Target, a eukaryotic archease: MFIGGDTLEEAFEQVAMSMFGYMTEIDKVDILMSQDIEADGHDMLSLLFHFLDEFLYVFSAEPYFIAKKVKILSFDRENFKIKARGYGEIFDLDKHPQGTEVKAITYSNMQVHENEDKCELFVIIDI

Starting minibinder, 65 residues: DDELSKVLKKLLEFLKNAKGATLLIRIRVEKKNGFIYIYIRLYLYDPDQGIIKEIDVIKKKRKRQ

The predicted pose of the binder on its target:
Amino acid sequence: MFIGGDTLEEAFEQVAMSMFGYMTEIDKVDILMSQDIEADGHDMLSLLFHFLDEFLYVFSAEPYFIAKKVKILSFDRENFKIKARGYGEIFDLDKHPQGTEVKAITYSNMQVHENEDKCELFVIIDI
Amino acid sequence: DDELSKVLKKLLEFLKNAKGATLLIRIRVEKKNGFIYIYIRLYLYDPDQGIIKEIDVIKKKRKRQ
Repeated sequence: MFIGGDTLEEAFEQVAMSMFGYMTEIDKVDILMSQDIEADGHDMLSLLFHFLDEFLYVFSAEPYFIAKKVKILSFDRENFKIKARGYGEIFDLDKHPQGTEVKAITYSNMQVHENEDKCELFVIIDI
Repeated sequence: DDELSKVLKKLLEFLKNAKGATLLIRIRVEKKNGFIYIYIRLYLYDPDQGIIKEIDVIKKKRKRQ
């Protein structure tokens, strides 16, 4: 019986999408393609950090992909590994208004709380 | 259609001149009665002024079978 994983995965997806909508006007991003990312950590907090950071990296390096939606494909809780897929398109300044730059994801006050039917996350992002 | 997208557009309007601020993202996800409830709260924080904006979003999804 699989217990607790759905809320954790959903929470990771939602925090990522909250961060991306900050960098541009997300309504103007179409889902035209996808990009896969992989992240790993040595505990849950480092996994969360690296998961978010991988999507920032994909946005910051050619071809500058911006994800509108995020889906976790696999979540290995024992080894702290995630495979995920971002859906969106290549960032285009003529199409996508520049939002606010994300300078850093921080470990400050970063928290992951999970029980049987609930998950709660806190993440602080510098801008 | 996405409630989060609407909230983020409003947040972007406040953030255009808020260089040097921080964003606290609080996500709570609960499973209840065959549904997944998602609560998103965004706090825009300025180190000199404290919390200057707070935005809430609530989503509801069906549980996967």

The site combined a strand edge with a neighbouring helix. The binder's first strand formed backbone hydrogen bonds along target residues D117 to I127, while its I25, I27 and V29 lay against the target helix carrying A11, Q14, V15 and S18. The binder's own helix rested near target M17, G21 and Y22.

All structures, gains, losses and neutral effects here were computed, not measured. Each trial made substitutions in the template, the best design up to that point, and these were carried forward only where stated.

## Trial 1: positions 5 and 23

The substitutions were S to P at position 5, which had grazed target I26, and L to F at position 23, which had rested on target Y22. They were predicted to be harmless. P5 made no lasting contact, while F23 kept the strand pairing and leaned on target I125 and I127, perhaps trading one hydrophobic contact for another.

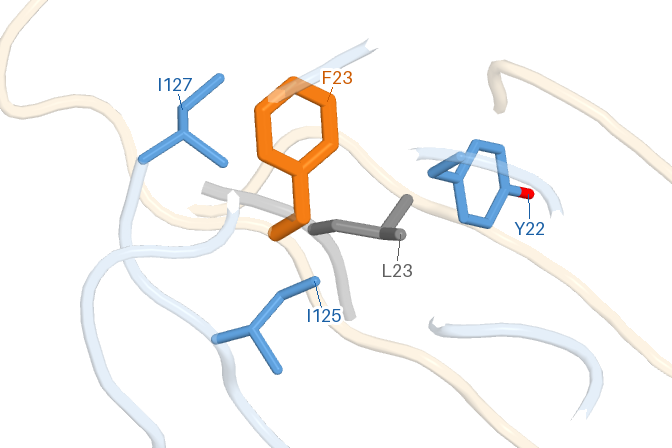
L to F at position 23, with the old side chain gray, the new one orange, and target Y22, I125 and I127 blue. Each close-up shows one of several predicted models, with close polar atoms joined by dashes; a bond that most other predictions lack is treated as absent in the text.

## Trial 2: positions 24 and 38

L to F at position 24 accompanied I to E at position 38. The leucine had touched target F122 and I124, the isoleucine target E10 and Q14. The pair underperformed in silico. F24 retained only I124. E38 hydrogen-bonded to Q14 but sat near the acidic E10, so repulsion may have contributed.

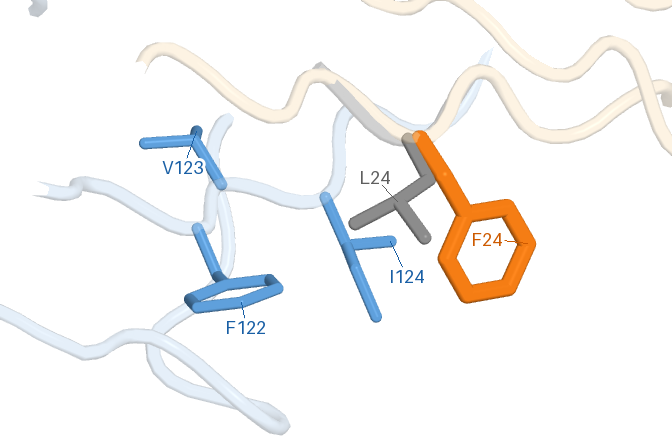
L to F at position 24, beside target F122, V123 and I124.

## Trial 3: positions 24 and 28

The first strand received L to A at position 24, over target F122 and I124, and R to E at position 28, against target K118 and E120. The score was essentially unchanged. A24 still reached F122, and E28 touched E120 despite their shared charge, suggesting that neither original side chain was essential.

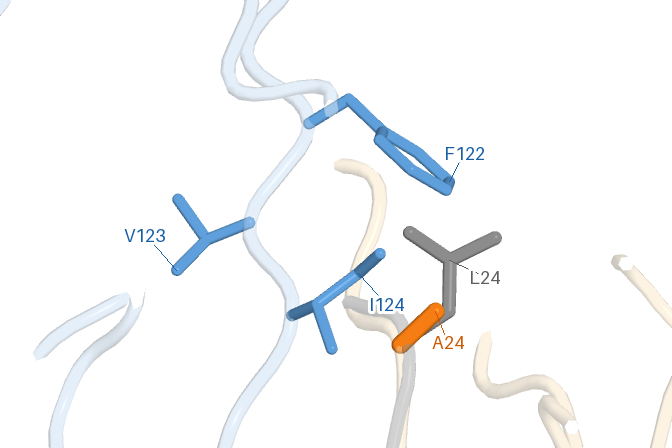
L to A at position 24, with target F122, V123 and I124.

## Trial 4: positions 15 and 28

L to F at position 15 altered a helix contact with target Y22, and R to K at position 28 a strand contact with target K118 and E120. The predicted effect was neutral. F15 found no consistent partner and K28 only skimmed target C119 and E120, so the original contacts probably contributed little.

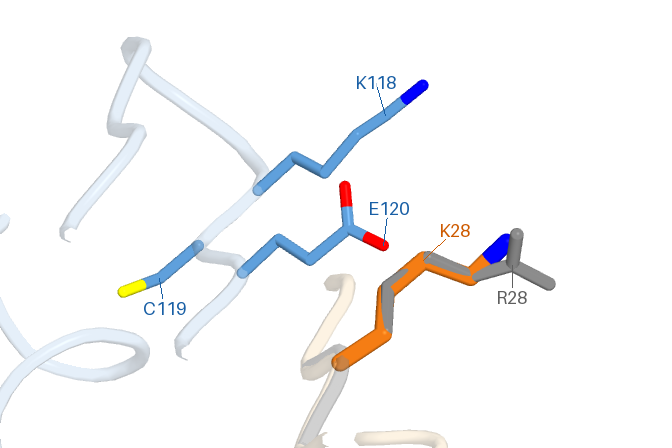
R to K at position 28, near target K118, C119 and E120.

## Trial 5: positions 15 and 38

L to F at position 15, beside target Y22, was now paired with I to P at position 38, which had lain on target E10 and Q14. The design was about level with the template in silico. F15 touched target Y22 and I127. P38 largely withdrew, but binder I36 reached target D6 and E10, possibly compensating.

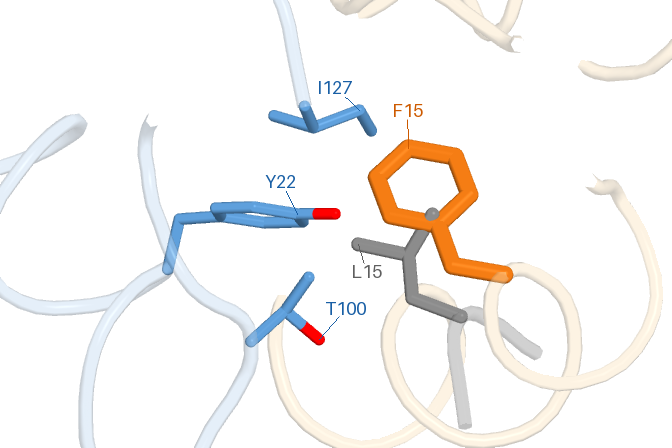
L to F at position 15, with target Y22, T100 and I127.

## Trial 6: positions 7 and 60

V to T at position 7, in the helix, came with K to R at position 60, in the third strand. Neither old residue had steadily touched the target. The result was a predicted gain and became the template. T7 met target F122, and binder L44 met target Y22, while R60 remained unengaged. The added packing may have helped, although neither substitution was tested alone.

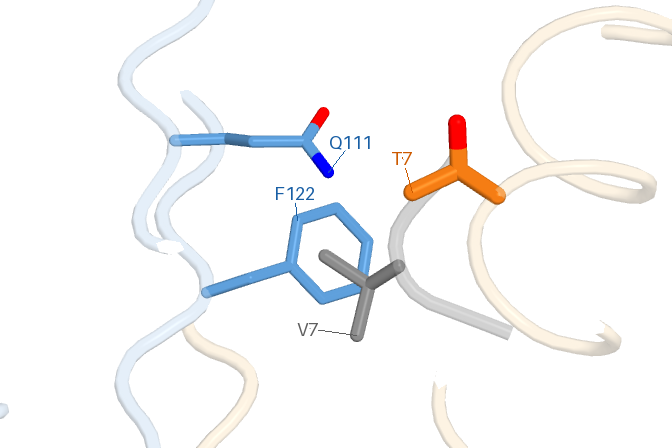
V to T at position 7, near target Q111 and F122, with the old binder overlaid on the new pose.

## Trial 7: positions 30 and 61

The substitutions were E to D at position 30, which had rested against target K118, and K to E at position 61, which had formed a salt bridge with target E10. They were predicted to be harmful. The shorter D30 scarcely reached K118, and E61 left the interface. Lost reach and lost charge pairing were both plausible causes.

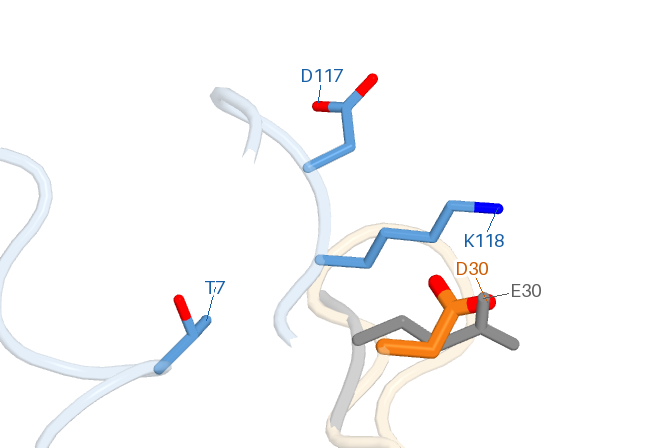
E to D at position 30, beside target T7, D117 and K118.

## Trial 8: positions 30 and 61

The same partners of target K118 and E10 were changed again: E to A at position 30 and K to R at position 61. This design was inferior by the score. A30 made only glancing contacts, and R61 disengaged despite its positive charge. Binder R62 took over the bridge to E10, hinting that shortening position 30 mattered in both trials.

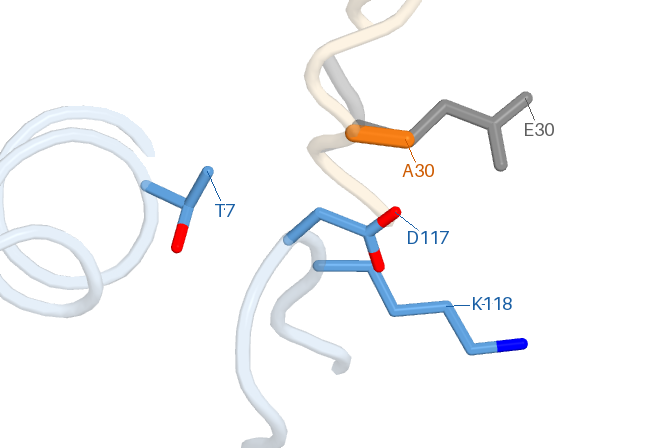
E to A at position 30, beside target T7, D117 and K118.

## Trial 9: positions 4 and 14

The helix received L to E at position 4 and F to R at position 14. In this template, L4 had touched target H113, and F14 target S108 and I124. Neither gain nor loss was predicted. E4 formed a salt bridge with target K118 but approached target E120, while R14 hydrogen-bonded to target N109. The polar contacts apparently balanced the repulsion and lost packing.

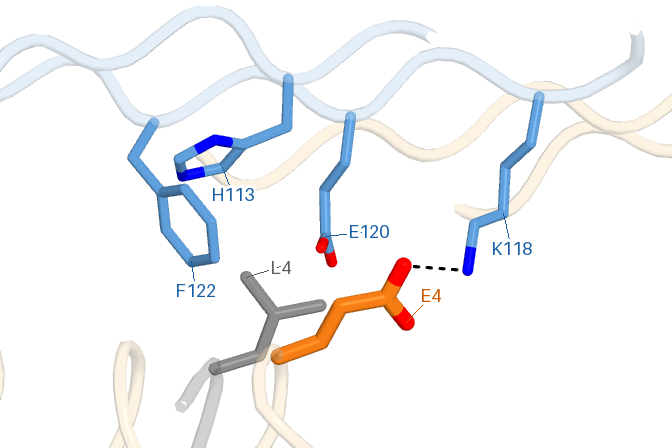
L to E at position 4, with target H113, K118, E120 and F122.

## Trial 10: positions 23 and 26

L to T at position 23 replaced a side chain lying on target Y22 and I127. R to E at position 26 replaced one that bridged to target E120 and rested on F122. The outcome was a predicted loss. T23 kept its neighbours and hydrogen-bonded to Y22, while E26 faced E120 with a like charge. That repulsion, or polarity in the hydrophobic patch around position 23, could explain it.

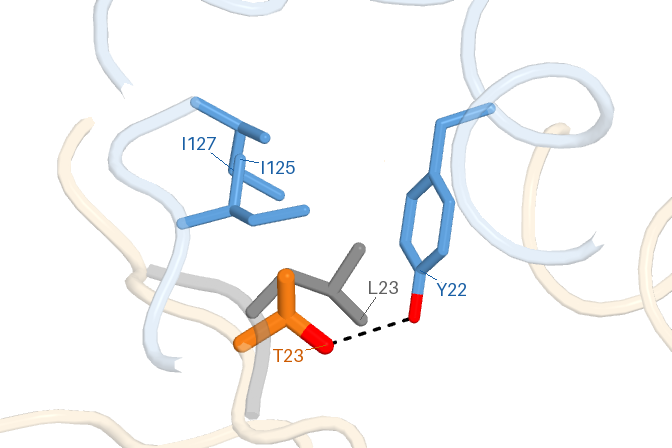
L to T at position 23, among target Y22, I125 and I127.

## Trial 11: positions 11 and 15

Two helix residues became smaller: L to A at position 11, which had contacted target N109 and F122, and L to V at position 15, which by now had no steady partner. The design outperformed the template in silico and replaced it. The pose shifted, with A11 brushing target Y22, V15 meeting target I127, and binder L4 and S5 reaching target I26 and D27. Smaller side chains may have let the helix settle differently.

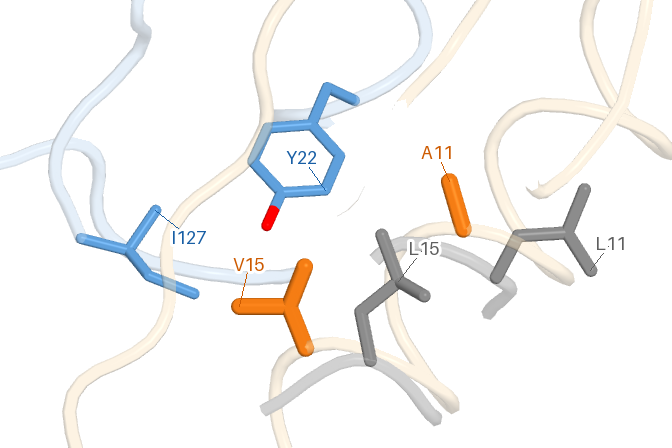
L to A at position 11 and L to V at position 15, near target Y22 and I127, with the old binder overlaid on the new pose.

## Trial 12: positions 12 and 22

L to R at position 12, which had lain against target Y22 and T100, accompanied T to S at position 22, which had skimmed target I124 to D126. The pair underperformed in silico. R12 hydrogen-bonded to the target backbone at G21, Y22 and T24, and S22 stayed peripheral. Binder K9 lost its salt bridge to target D27, and binder I25 its contact with target I125, but the contacts gave no clear cause.

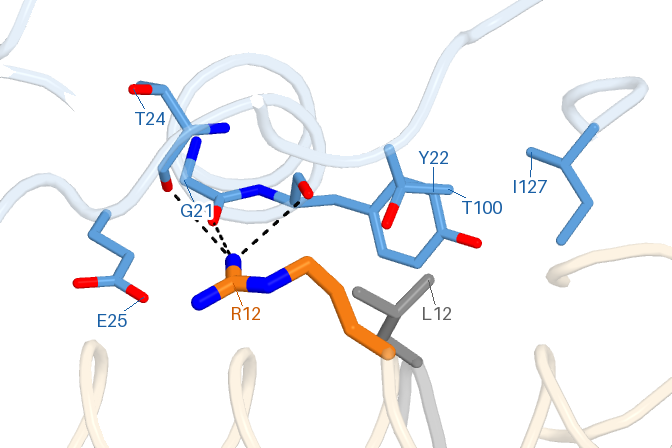
L to R at position 12, with target G21, Y22, T24 and T100.

## Trial 13: positions 8 and 26

The substitutions were L to I at position 8, over target G21 and Y22, and R to Q at position 26, the partner of target E120 and F122. A large predicted loss followed. I8 added a contact with target S18, Q26 replaced the E120 salt bridge with a hydrogen bond, and the start of the binder helix left target I26 and D27. Isoleucine's branching may have disturbed the helix, with the unreplaced salt bridge adding to the cost.

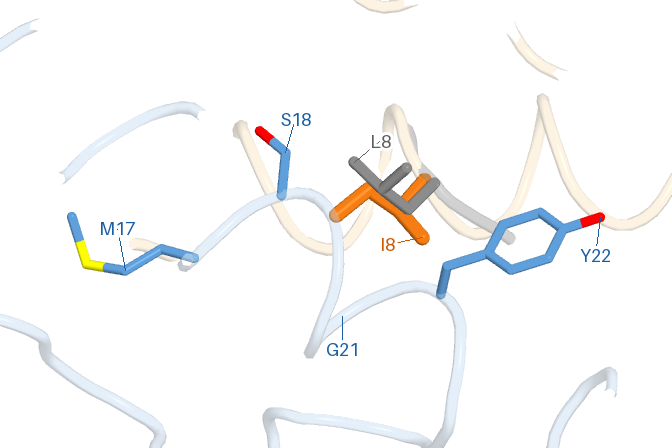
L to I at position 8, against target M17, S18, G21 and Y22.

## Trial 14: positions 60 and 62

The third strand received R to V at position 60, which had grazed target Q14, and R to E at position 62, which had formed a salt bridge with target E10. The design was far inferior by the score. Neither new residue held a contact, and the pose moved. Reversing the charge opposite E10 was the likelier cause, though it was not isolated.

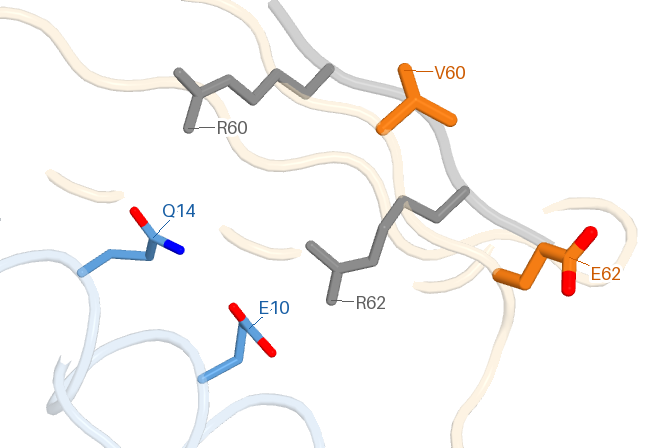
R to E at position 62 and R to V at position 60, with target E10 and Q14.

## Trial 15: positions 23 and 25

L to K at position 23, on target Y22, came with I to T at position 25, between target S18 and I125. Together they were predicted to be very harmful. Both kept their backbone hydrogen bonds, and K23 touched target Y22 and I127. T25, however, exchanged its packing for a hydrogen bond to Y22, and the pose shifted. Polar side chains probably suited this hydrophobic stretch poorly.

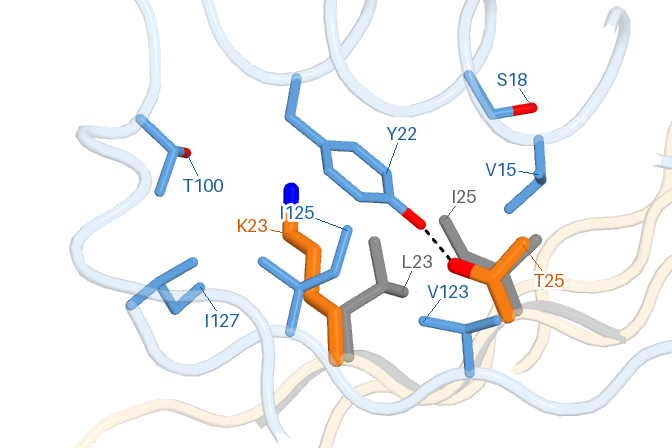
I to T at position 25 and L to K at position 23, among target S18, Y22, V123, I125 and I127.

## Trial 16: positions 12 and 26

L to R at position 12, against target Y22 and T100, was combined with R to N at position 26, which had bridged to target E120 and touched F122. This design was superior by the score and became the template. R12 kept the packing and hydrogen-bonded to the backbone of target G21 and Y22. N26 retained F122 and hydrogen-bonded to E120 and the backbone of target L121, while binder R28 took over the salt bridge. Since R12 also appeared in the predicted loss of trial 12, the difference probably lay in this network around N26, or in keeping binder T22.

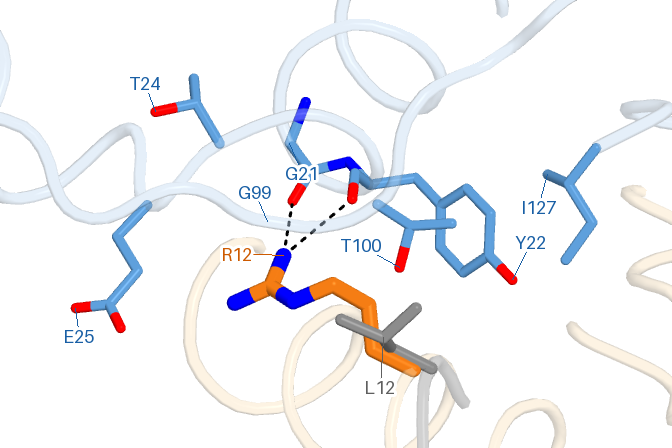
L to R at position 12, near target G21, Y22, G99 and T100.

## What the predictions favored

The best design came from trial 16 and far outperformed the start in silico: DDELSKTLKKAREFVKNAKGATLLINIRVEKKNGFIYIYIRLYLYDPDQGIIKEIDVIKRKRKRQ

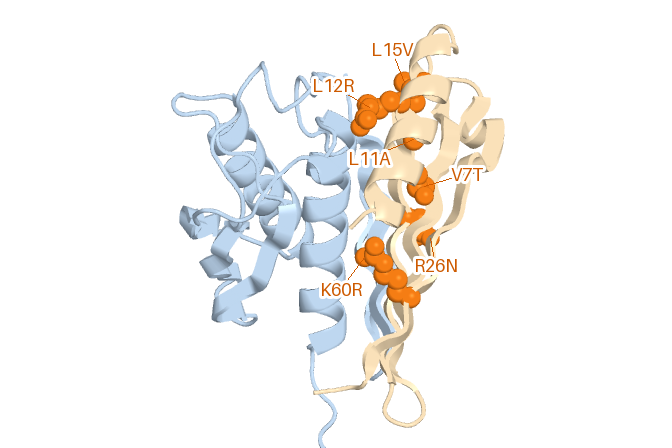
The final complex, with the target pale blue, the binder pale orange, and side chains that differ from the start as orange spheres.

Its new residues were T7, A11, R12, V15, N26 and R60. Substitutions always came in pairs, so individual preferences remained inferences.

The predictions favored a binder strand paired with the target's edge through positions 23, 25, 27, 29 and 31. Hydrophobic side chains suited 23 (L or F) and 25 (I), while I27 and V29, never varied, continued the packing against the target helix. On the binder helix, the favored combination was L8 over target G21 and Y22, small residues at 11 and 15, and R12 reaching the target backbone when accompanied by N26.

Each template also gave target E10 and E120 positive partners: binder K61 or R62 for the first, and R26, or R28 alongside N26, for the second. Binder positions 24 and 28 tolerated alanine and a charge change, respectively, while R26 was present.

The predictions disfavored designs with acidic residues at binder positions 26, 38, 61 or 62, polar residues at 23 and 25, a shortened side chain at 30, or I8 together with Q26.